Interviewer: The target is a bacterial DUF2442 domain-containing protein: MTISERLTDERVSDVRCTDDTLTVDLMDGRTISVPLAWFPRLATGTPAQRANWQPCAGGLGIHWPDLDEDLSTAGLLAGNPVPRAA

The starting binder is a nanobody: QVQLVESGGALVQPGGSLRLSCAASGFTSGIRVMRWYRQAPGKEREWVAAISIRRGFTTYEDSVKGRFTISRDDARNTVYLQMNSLKPEDTAVYYCAALVPVPSDNPGSDTIKVHWGQGTQVTVSS

Predicted starting complex, target first:
């Protein structure tokens, strides 16, 4: 059985935050977890503000309107470093 | 013990509609995404649509956007594909698939277990 596109789909399927971890599920079933501290706007938000997210860019991005933060699923998969707090 | 059973495939005329069903059983937890695929004679199987089970987000292959709608029944373990404005090029065996992540903490390298149904034939012809 050959399926040329069956394993990869980087569009977001879910996002969850704890006080210290951002977890993102993708439409191909993968899960990415990273420290929340990598994203200062998320880390300084309230749990309610972090829970208020929506997909953007056709699902290739995640937008938090209350925190004015956007992340890309490609960036999360690549392990892109975040700016360090000065 | 897990099983996916597709149904609803039929012969229809161009411009017609069909609703496919995919009944999942034996999945006590862990289905993250349900997908529909199709395979036309002589072609590779291609992705058609997906739905995230927890959030209900949907995605579609470009050629079916606006014509096909994937949905789920919260009261049943069933996913549907509503297919409207059918064209001869939609003729294929349609398969549902359940994507179940195997537990892994490695970003971008999770093992994905895919469960397949047996398929249901859709034929669009005059």
């Amino acid at each position: 059985m050959t399926i040329s596109e069956r394993l990869t789909d980087e569009r977001v399927s879910d996002v969850r935050c704890t006080d210290d971890t951002l977890t993102v599920d993708l439409m191909d079933g993968r899960t990415i977890s990273v420290p929340l501290a990598w994203f200062p706007r998320l880390a300084t938000g309230t749990p309610a503000q972090r829970a208020n997210w929506q997909p953007c860019a056709g699902g290739l991005g995640i937008h938090w309107p209350d925190l004015d933060e956007d992340l890309s699923t490609a960036g999360l998969l690549a392990g892109n470093p975040v700016p360090r707090a000065a | 013990q897990v099983q996916l059973v597709e149904s609803g495939g039929a012969l229809v005329q161009p411009g017609g509609s069909l609703r496919l069903s995919c009944a999942a059983s034996g999945f006590t937890s862990g289905i993250r995404v349900m997908r529909w695929y199709r395979q036309a004679p002589g072609k590779e199987r291609e992705w058609v649509a997906a739905i995230s089970i927890r959030r209900g987000f949907t995605t579609y292959e470009d050629s079916v956007k606006g014509r096909f709608t994937i949905s789920r029944d919260d009261a049943r373990n069933t996913v549907y594909l509503q297919m409207n404005s059918l064209k001869p090029e939609d003729t294929a065996v349609y398969y549902c698939a359940a994507l179940v992540p195997v537990p892994s903490d490695n970003p971008g390298s999770d093992t994905i277990k895919v469960h397949w149904g047996q398929g249901t034939q859709v034929t669009v012809s005059s």

How does it sit?

Designer: The structures and binding outcomes here all come from prediction, not measurement. Numbering runs sequentially along each chain, with no antibody scheme.

In the binder's CDR1 loop, Arg32 forms a salt bridge with target Asp25 and hydrogen bonds to Thr31 and the Gly29 backbone, while binder Val33 and Arg35 meet target Met27. In CDR2, Arg54 and Arg55 pair with target Asp14, and Phe57 lies against target Ser13, Trp53 and Pro55. In CDR3, Leu99 and Ile112 rest on target Asp28 and Gly29, respectively.

Interviewer: What does G108Y, in CDR3, do?

Designer: Computed binding goes up sharply, making this the best design so far. Glycine has no lasting contact. Tyrosine makes a backbone-to-backbone hydrogen bond with target Ser33 and settles against Val34, Pro35 and Trp38. Covering that nonpolar patch with a ring probably helps, though contacts also shift elsewhere: binder Asn106, for instance, gains a hydrogen bond to the backbone of target Leu77.

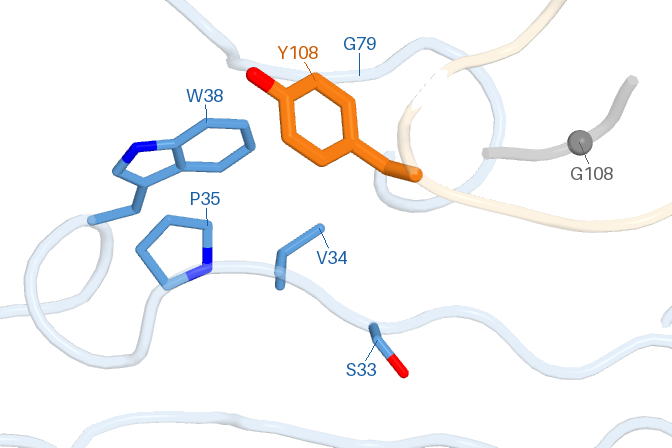
G108Y, with the old binder laid onto the new pose, shows the old residue in gray, the new in orange, and target Ser33, Val34, Pro35 and Trp38 in blue. Here and below, any dashes link polar atoms that lie close in one sampled model; the description keeps to bonds found in a majority of the models.

Interviewer: And R32L, in CDR1?

Designer: That mutant ranks far worse. In the best design so far, Arg32 hydrogen bonds to target Thr31 and the Gly29 backbone, which a leucine side chain cannot do. That loss is a plausible cause, but the mutant cannot be placed reliably, so its contacts are unknown.

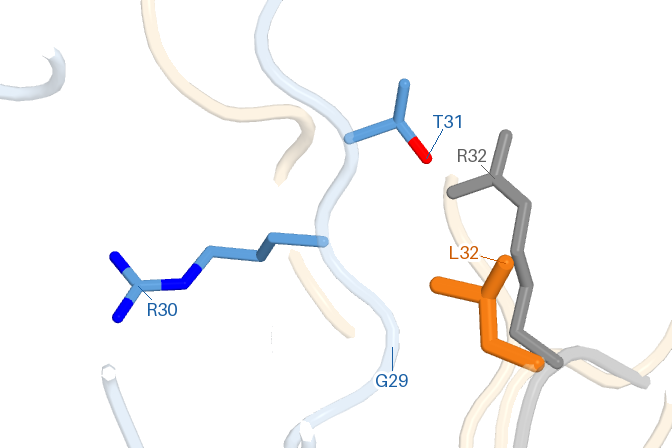
R32L is laid onto the earlier pose beside target Gly29, Arg30 and Thr31.

Interviewer: What about T111D, in CDR3?

Designer: It comes out behind in the prediction. Threonine only grazes target Arg30, and aspartate, despite its complementary charge, finds no stable partner. Nearby, binder Asn106 and Ser109 lose their contacts with target Leu77 and Ile32, so the change may unsettle the loop.

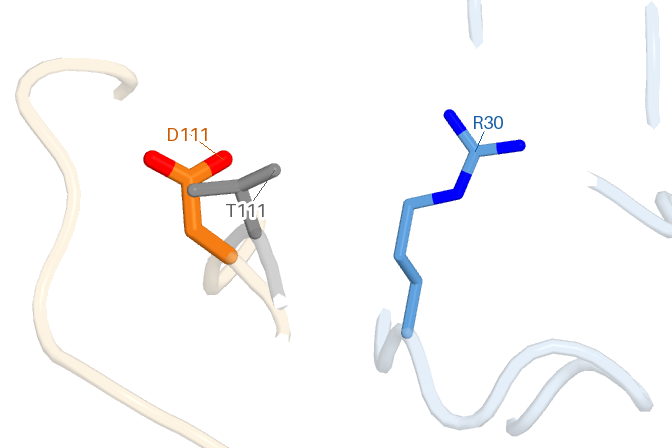
T111D is shown with target Arg30.

Interviewer: Next door, how does I112M fare?

Designer: Computed binding goes down steeply. Isoleucine lies against target Asp28, Gly29 and Arg30, whereas the methionine mutant has no trustworthy placement. Both residues are nonpolar, so shape may matter: isoleucine branches close to the backbone, while methionine is long and flexible.

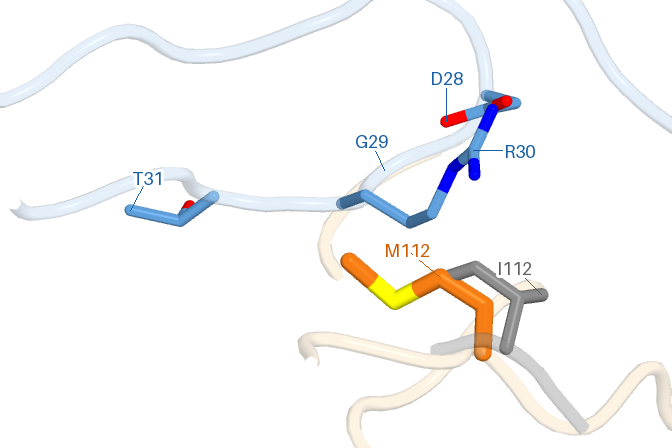
I112M is overlaid on the earlier pose near target Asp28, Gly29 and Arg30.

Interviewer: And S109V, in the same loop?

Designer: It ranks better and joins G108Y in the best design so far. Serine touches target Ile32, while valine meets Leu77 instead. Valine's methyl groups suit a leucine neighbor, which may explain the gain, although binder Arg32 also regains its salt bridge with target Asp25, among other shifts.

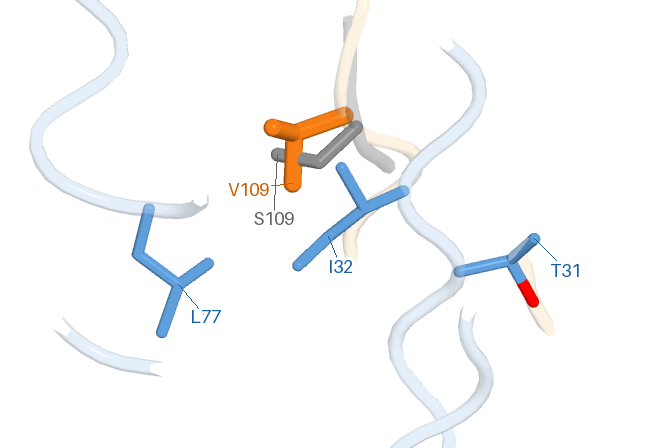
S109V appears with target Thr31, Ile32 and Leu77.

Interviewer: What happens with Y108M?

Designer: The change is computed to be strongly unfavorable. Methionine keeps the backbone bond to target Ser33 and still reaches Trp38, but loses Val34. A thin chain presumably covers this patch less well than a broad ring.

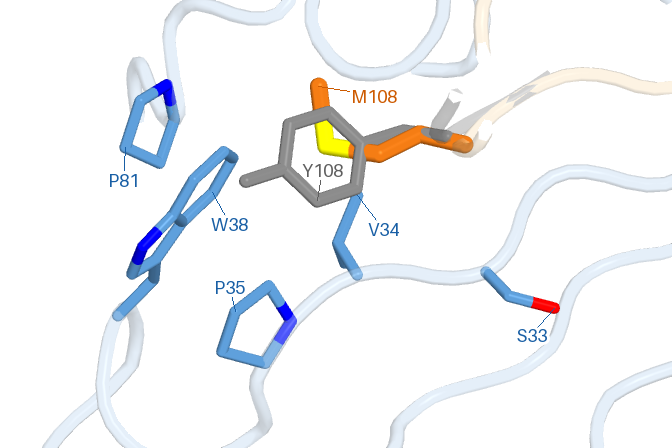
Y108M is drawn with target Ser33, Val34, Pro35 and Trp38.

Interviewer: And Y108V?

Designer: It ranks far worse too, so Tyr108 stays. The backbone bond survives, but valine reaches neither Val34 nor Trp38 on the target, and binder Val109 loses target Leu77. The backbone bond alone seems insufficient.

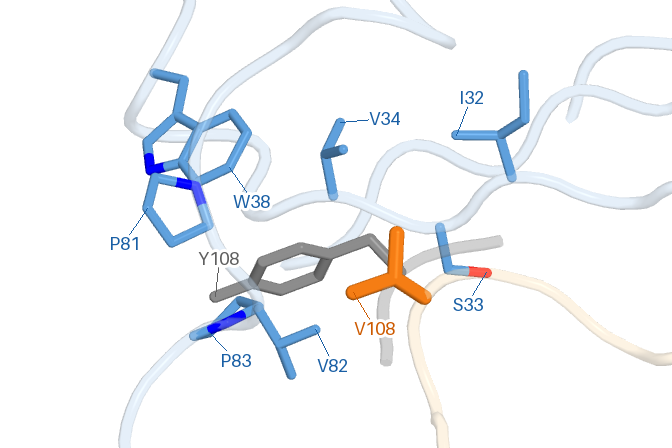
Y108V is shown near target Ser33, Val34 and Trp38.

Interviewer: How about L99Y, near the start of CDR3?

Designer: Computed binding goes down. Leucine rests against target Asp28, and tyrosine trades that contact for Leu7. The larger ring may fit poorly in the space leucine occupies.

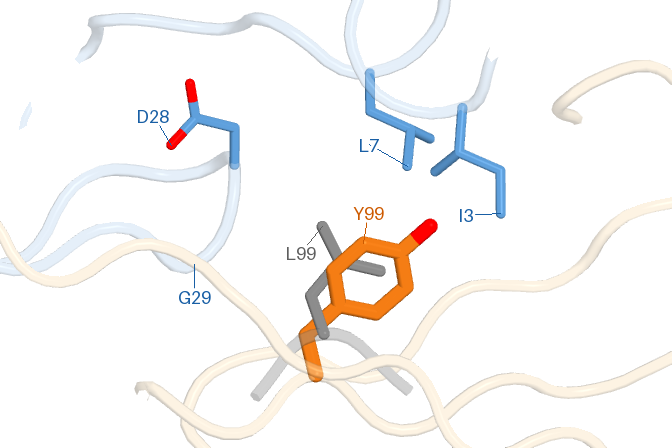
L99Y appears among target Ile3, Leu7, Asp28 and Gly29.

Interviewer: Further along CDR3, what does D110S do?

Designer: It comes out far ahead in the prediction and is carried forward with G108Y and S109V. Aspartate holds target Thr31 only backbone to backbone. Serine keeps that bond, nestles against Thr31 and adds a hydrogen bond from its side chain to that residue's backbone. A small hydroxyl seems well suited to such close quarters. Binder Arg35 also recovers its bond to the backbone of target Met27.

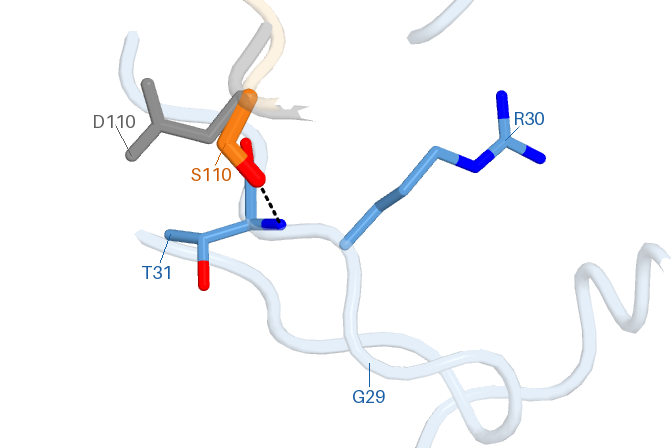
D110S is shown with target Gly29, Arg30 and Thr31.

Interviewer: From there, what about S110G?

Designer: The mutant ranks far worse. Glycine preserves the backbone pairing with target Thr31 but loses serine's side-chain bond and close fit. It may also make the loop more flexible.

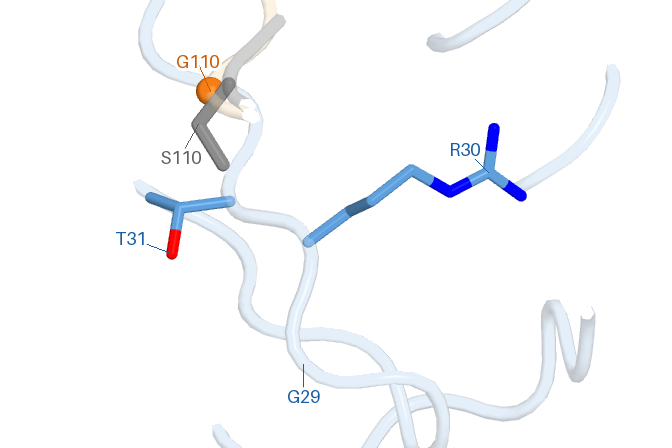
S110G is drawn beside target Gly29, Arg30 and Thr31.

Interviewer: And S110V?

Designer: Computed binding goes down a long way. Again only the backbone pairing with target Thr31 remains here, and binder Val33 and Arg35 lose their hold on target Met27. Being small and uncharged is apparently not enough, which points to serine's hydroxyl.

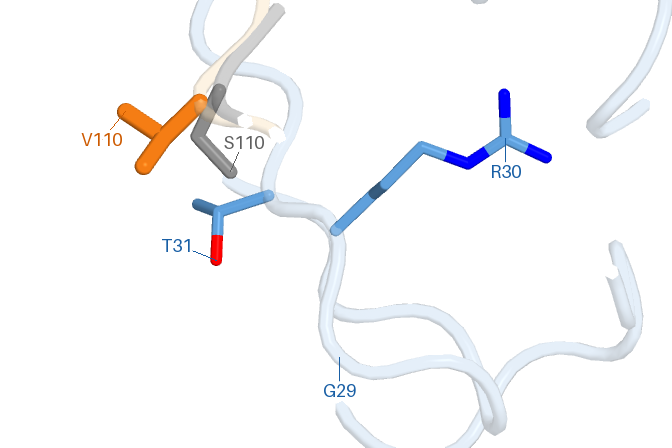
S110V appears next to target Gly29, Arg30 and Thr31.

Interviewer: How does I112Y compare with the best design so far?

Designer: It comes out behind in the prediction. Tyrosine keeps isoleucine's contacts with target Gly29 and Arg30 and adds Leu7 and Asp28, but binder Leu99 loses target Gly29. The ring may crowd its neighbor, offsetting its wider reach.

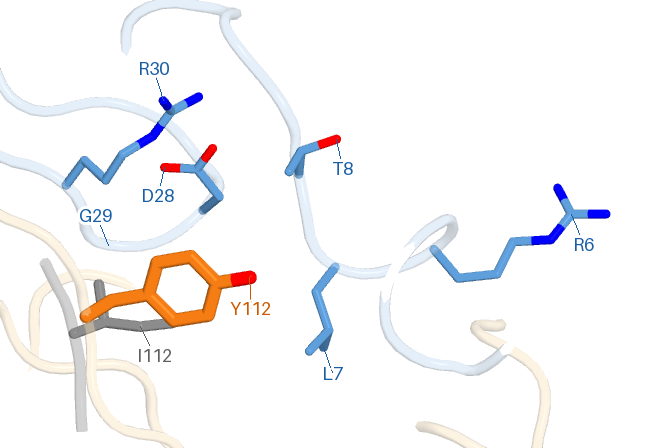
I112Y is shown among target Leu7, Asp28, Gly29 and Arg30.

Interviewer: And I112V?

Designer: It ranks about the same, and Ile112 stays. Valine touches target Gly29 and Arg30 just as isoleucine does. Set beside methionine and tyrosine, this suggests a preference for a compact side chain branched at the beta carbon.

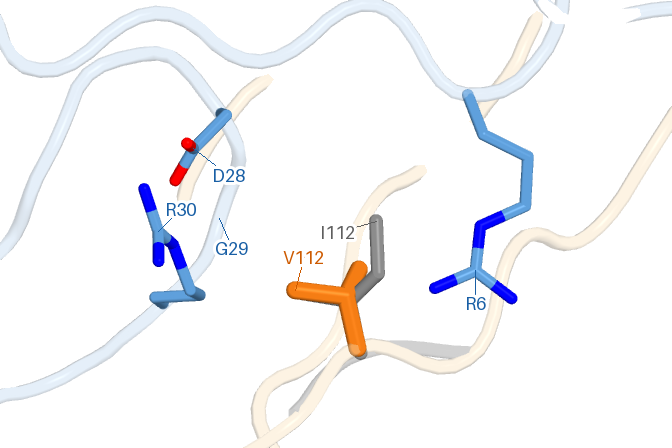
I112V is drawn with target Asp28, Gly29 and Arg30.

Interviewer: Over in CDR2, what does R54Q do?

Designer: Computed binding is essentially unchanged, so the change is not kept. Arginine forms a salt bridge with target Asp14 but also sits near the positive Arg16. Glutamine still touches Asp14 while giving up both attraction and repulsion, which may roughly cancel.

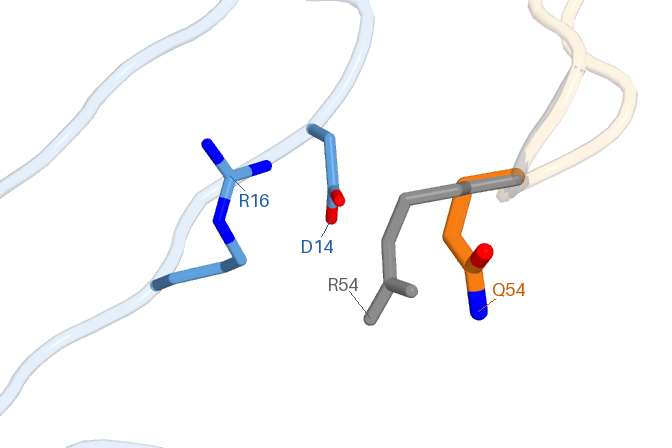
R54Q appears with target Asp14 and Arg16.

Interviewer: Back in CDR3, what about S110F?

Designer: It is computed to be highly unfavorable. Phenylalanine keeps the backbone pairing and lies against target Thr31, but cannot make serine's side-chain bond. Binder Arg35 also loses its bond to target Met27. Surface contact seems a poor substitute for the hydroxyl.

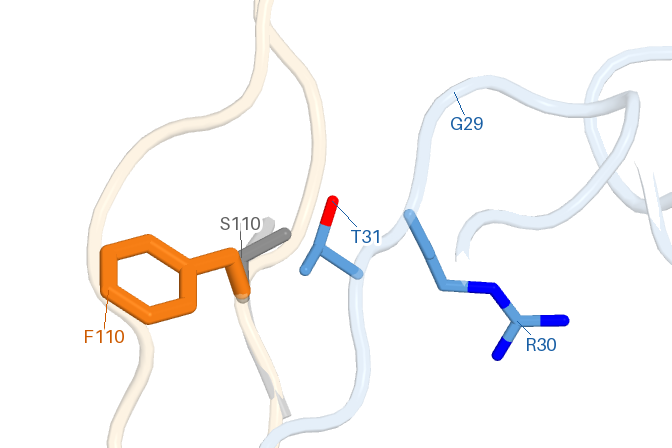
S110F is shown alongside target Gly29, Arg30 and Thr31.

Interviewer: How does R54Y fare?

Designer: It comes out about level in the prediction, leaving Arg54 in place. Tyrosine only brushes target Asp14, with neither the salt bridge nor the repulsion from Arg16. This position appears to contribute little on balance.

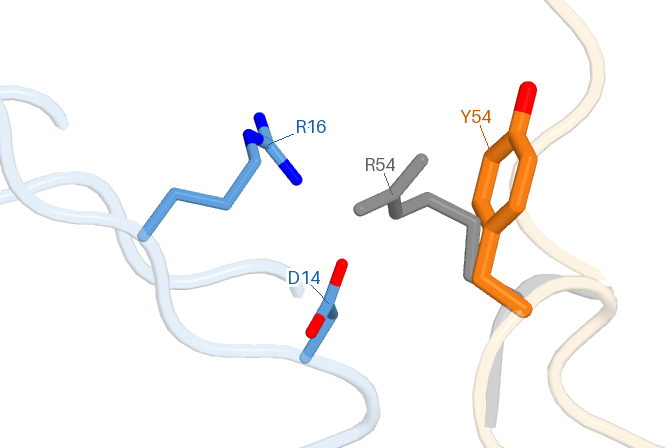
R54Y is drawn near target Asp14 and Arg16.

Interviewer: And R54K?

Designer: It ranks about the same and is not carried forward. Lysine reproduces both the salt bridge with target Asp14 and the closeness to Arg16, consistent with the same trade-off as arginine.

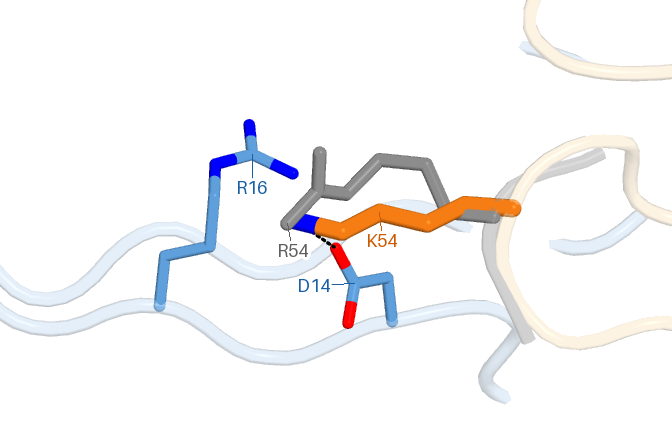
R54K is shown beside target Asp14 and Arg16.

Interviewer: Which design ranks best overall?

Designer: The one combining G108Y, S109V and D110S: QVQLVESGGALVQPGGSLRLSCAASGFTSGIRVMRWYRQAPGKEREWVAAISIRRGFTTYEDSVKGRFTISRDDARNTVYLQMNSLKPEDTAVYYCAALVPVPSDNPYVSTIKVHWGQGTQVTVSS

It ranks far better than the start, and its interface is predicted with confidence.

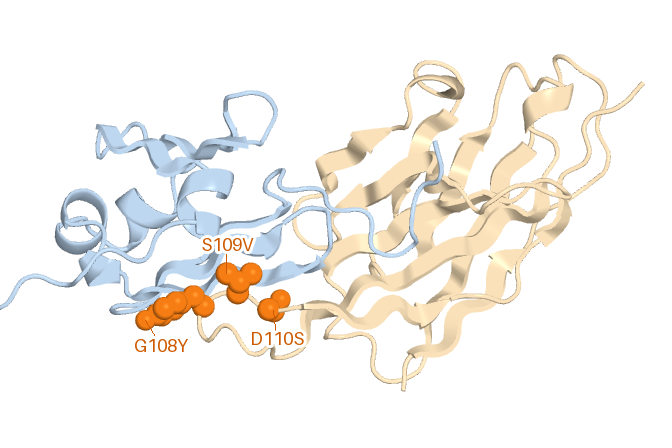
The whole final complex shows the target in pale blue and the binder in pale orange, with the side chains from G108Y, S109V and D110S as orange spheres.

Interviewer: So what does this target want from a binder?

Designer: The predictions favor a CDR3 whose backbone pairs with the target strand at Thr31 and Ser33. Along that loop, they prefer tyrosine's broad ring at 108 against target Val34 and Trp38, a nonpolar valine at 109 against target Leu77, and serine's hydroxyl at 110 for the target Thr31 backbone. Position 112 suits isoleucine or valine beside target Gly29 and Arg30.

They also favor keeping binder Arg32 near target Asp25, and Leu99 against target Asp28 and Gly29. Position 54 tolerates varied chemistry. Binder Arg55 and Phe57 sit in the interface too, but no mutant tests them.

The changes to avoid, by these predictions, are leucine at 32, methionine or valine at 108, losing the hydroxyl at 110, aspartate at 111, tyrosine at 99, and methionine or tyrosine at 112.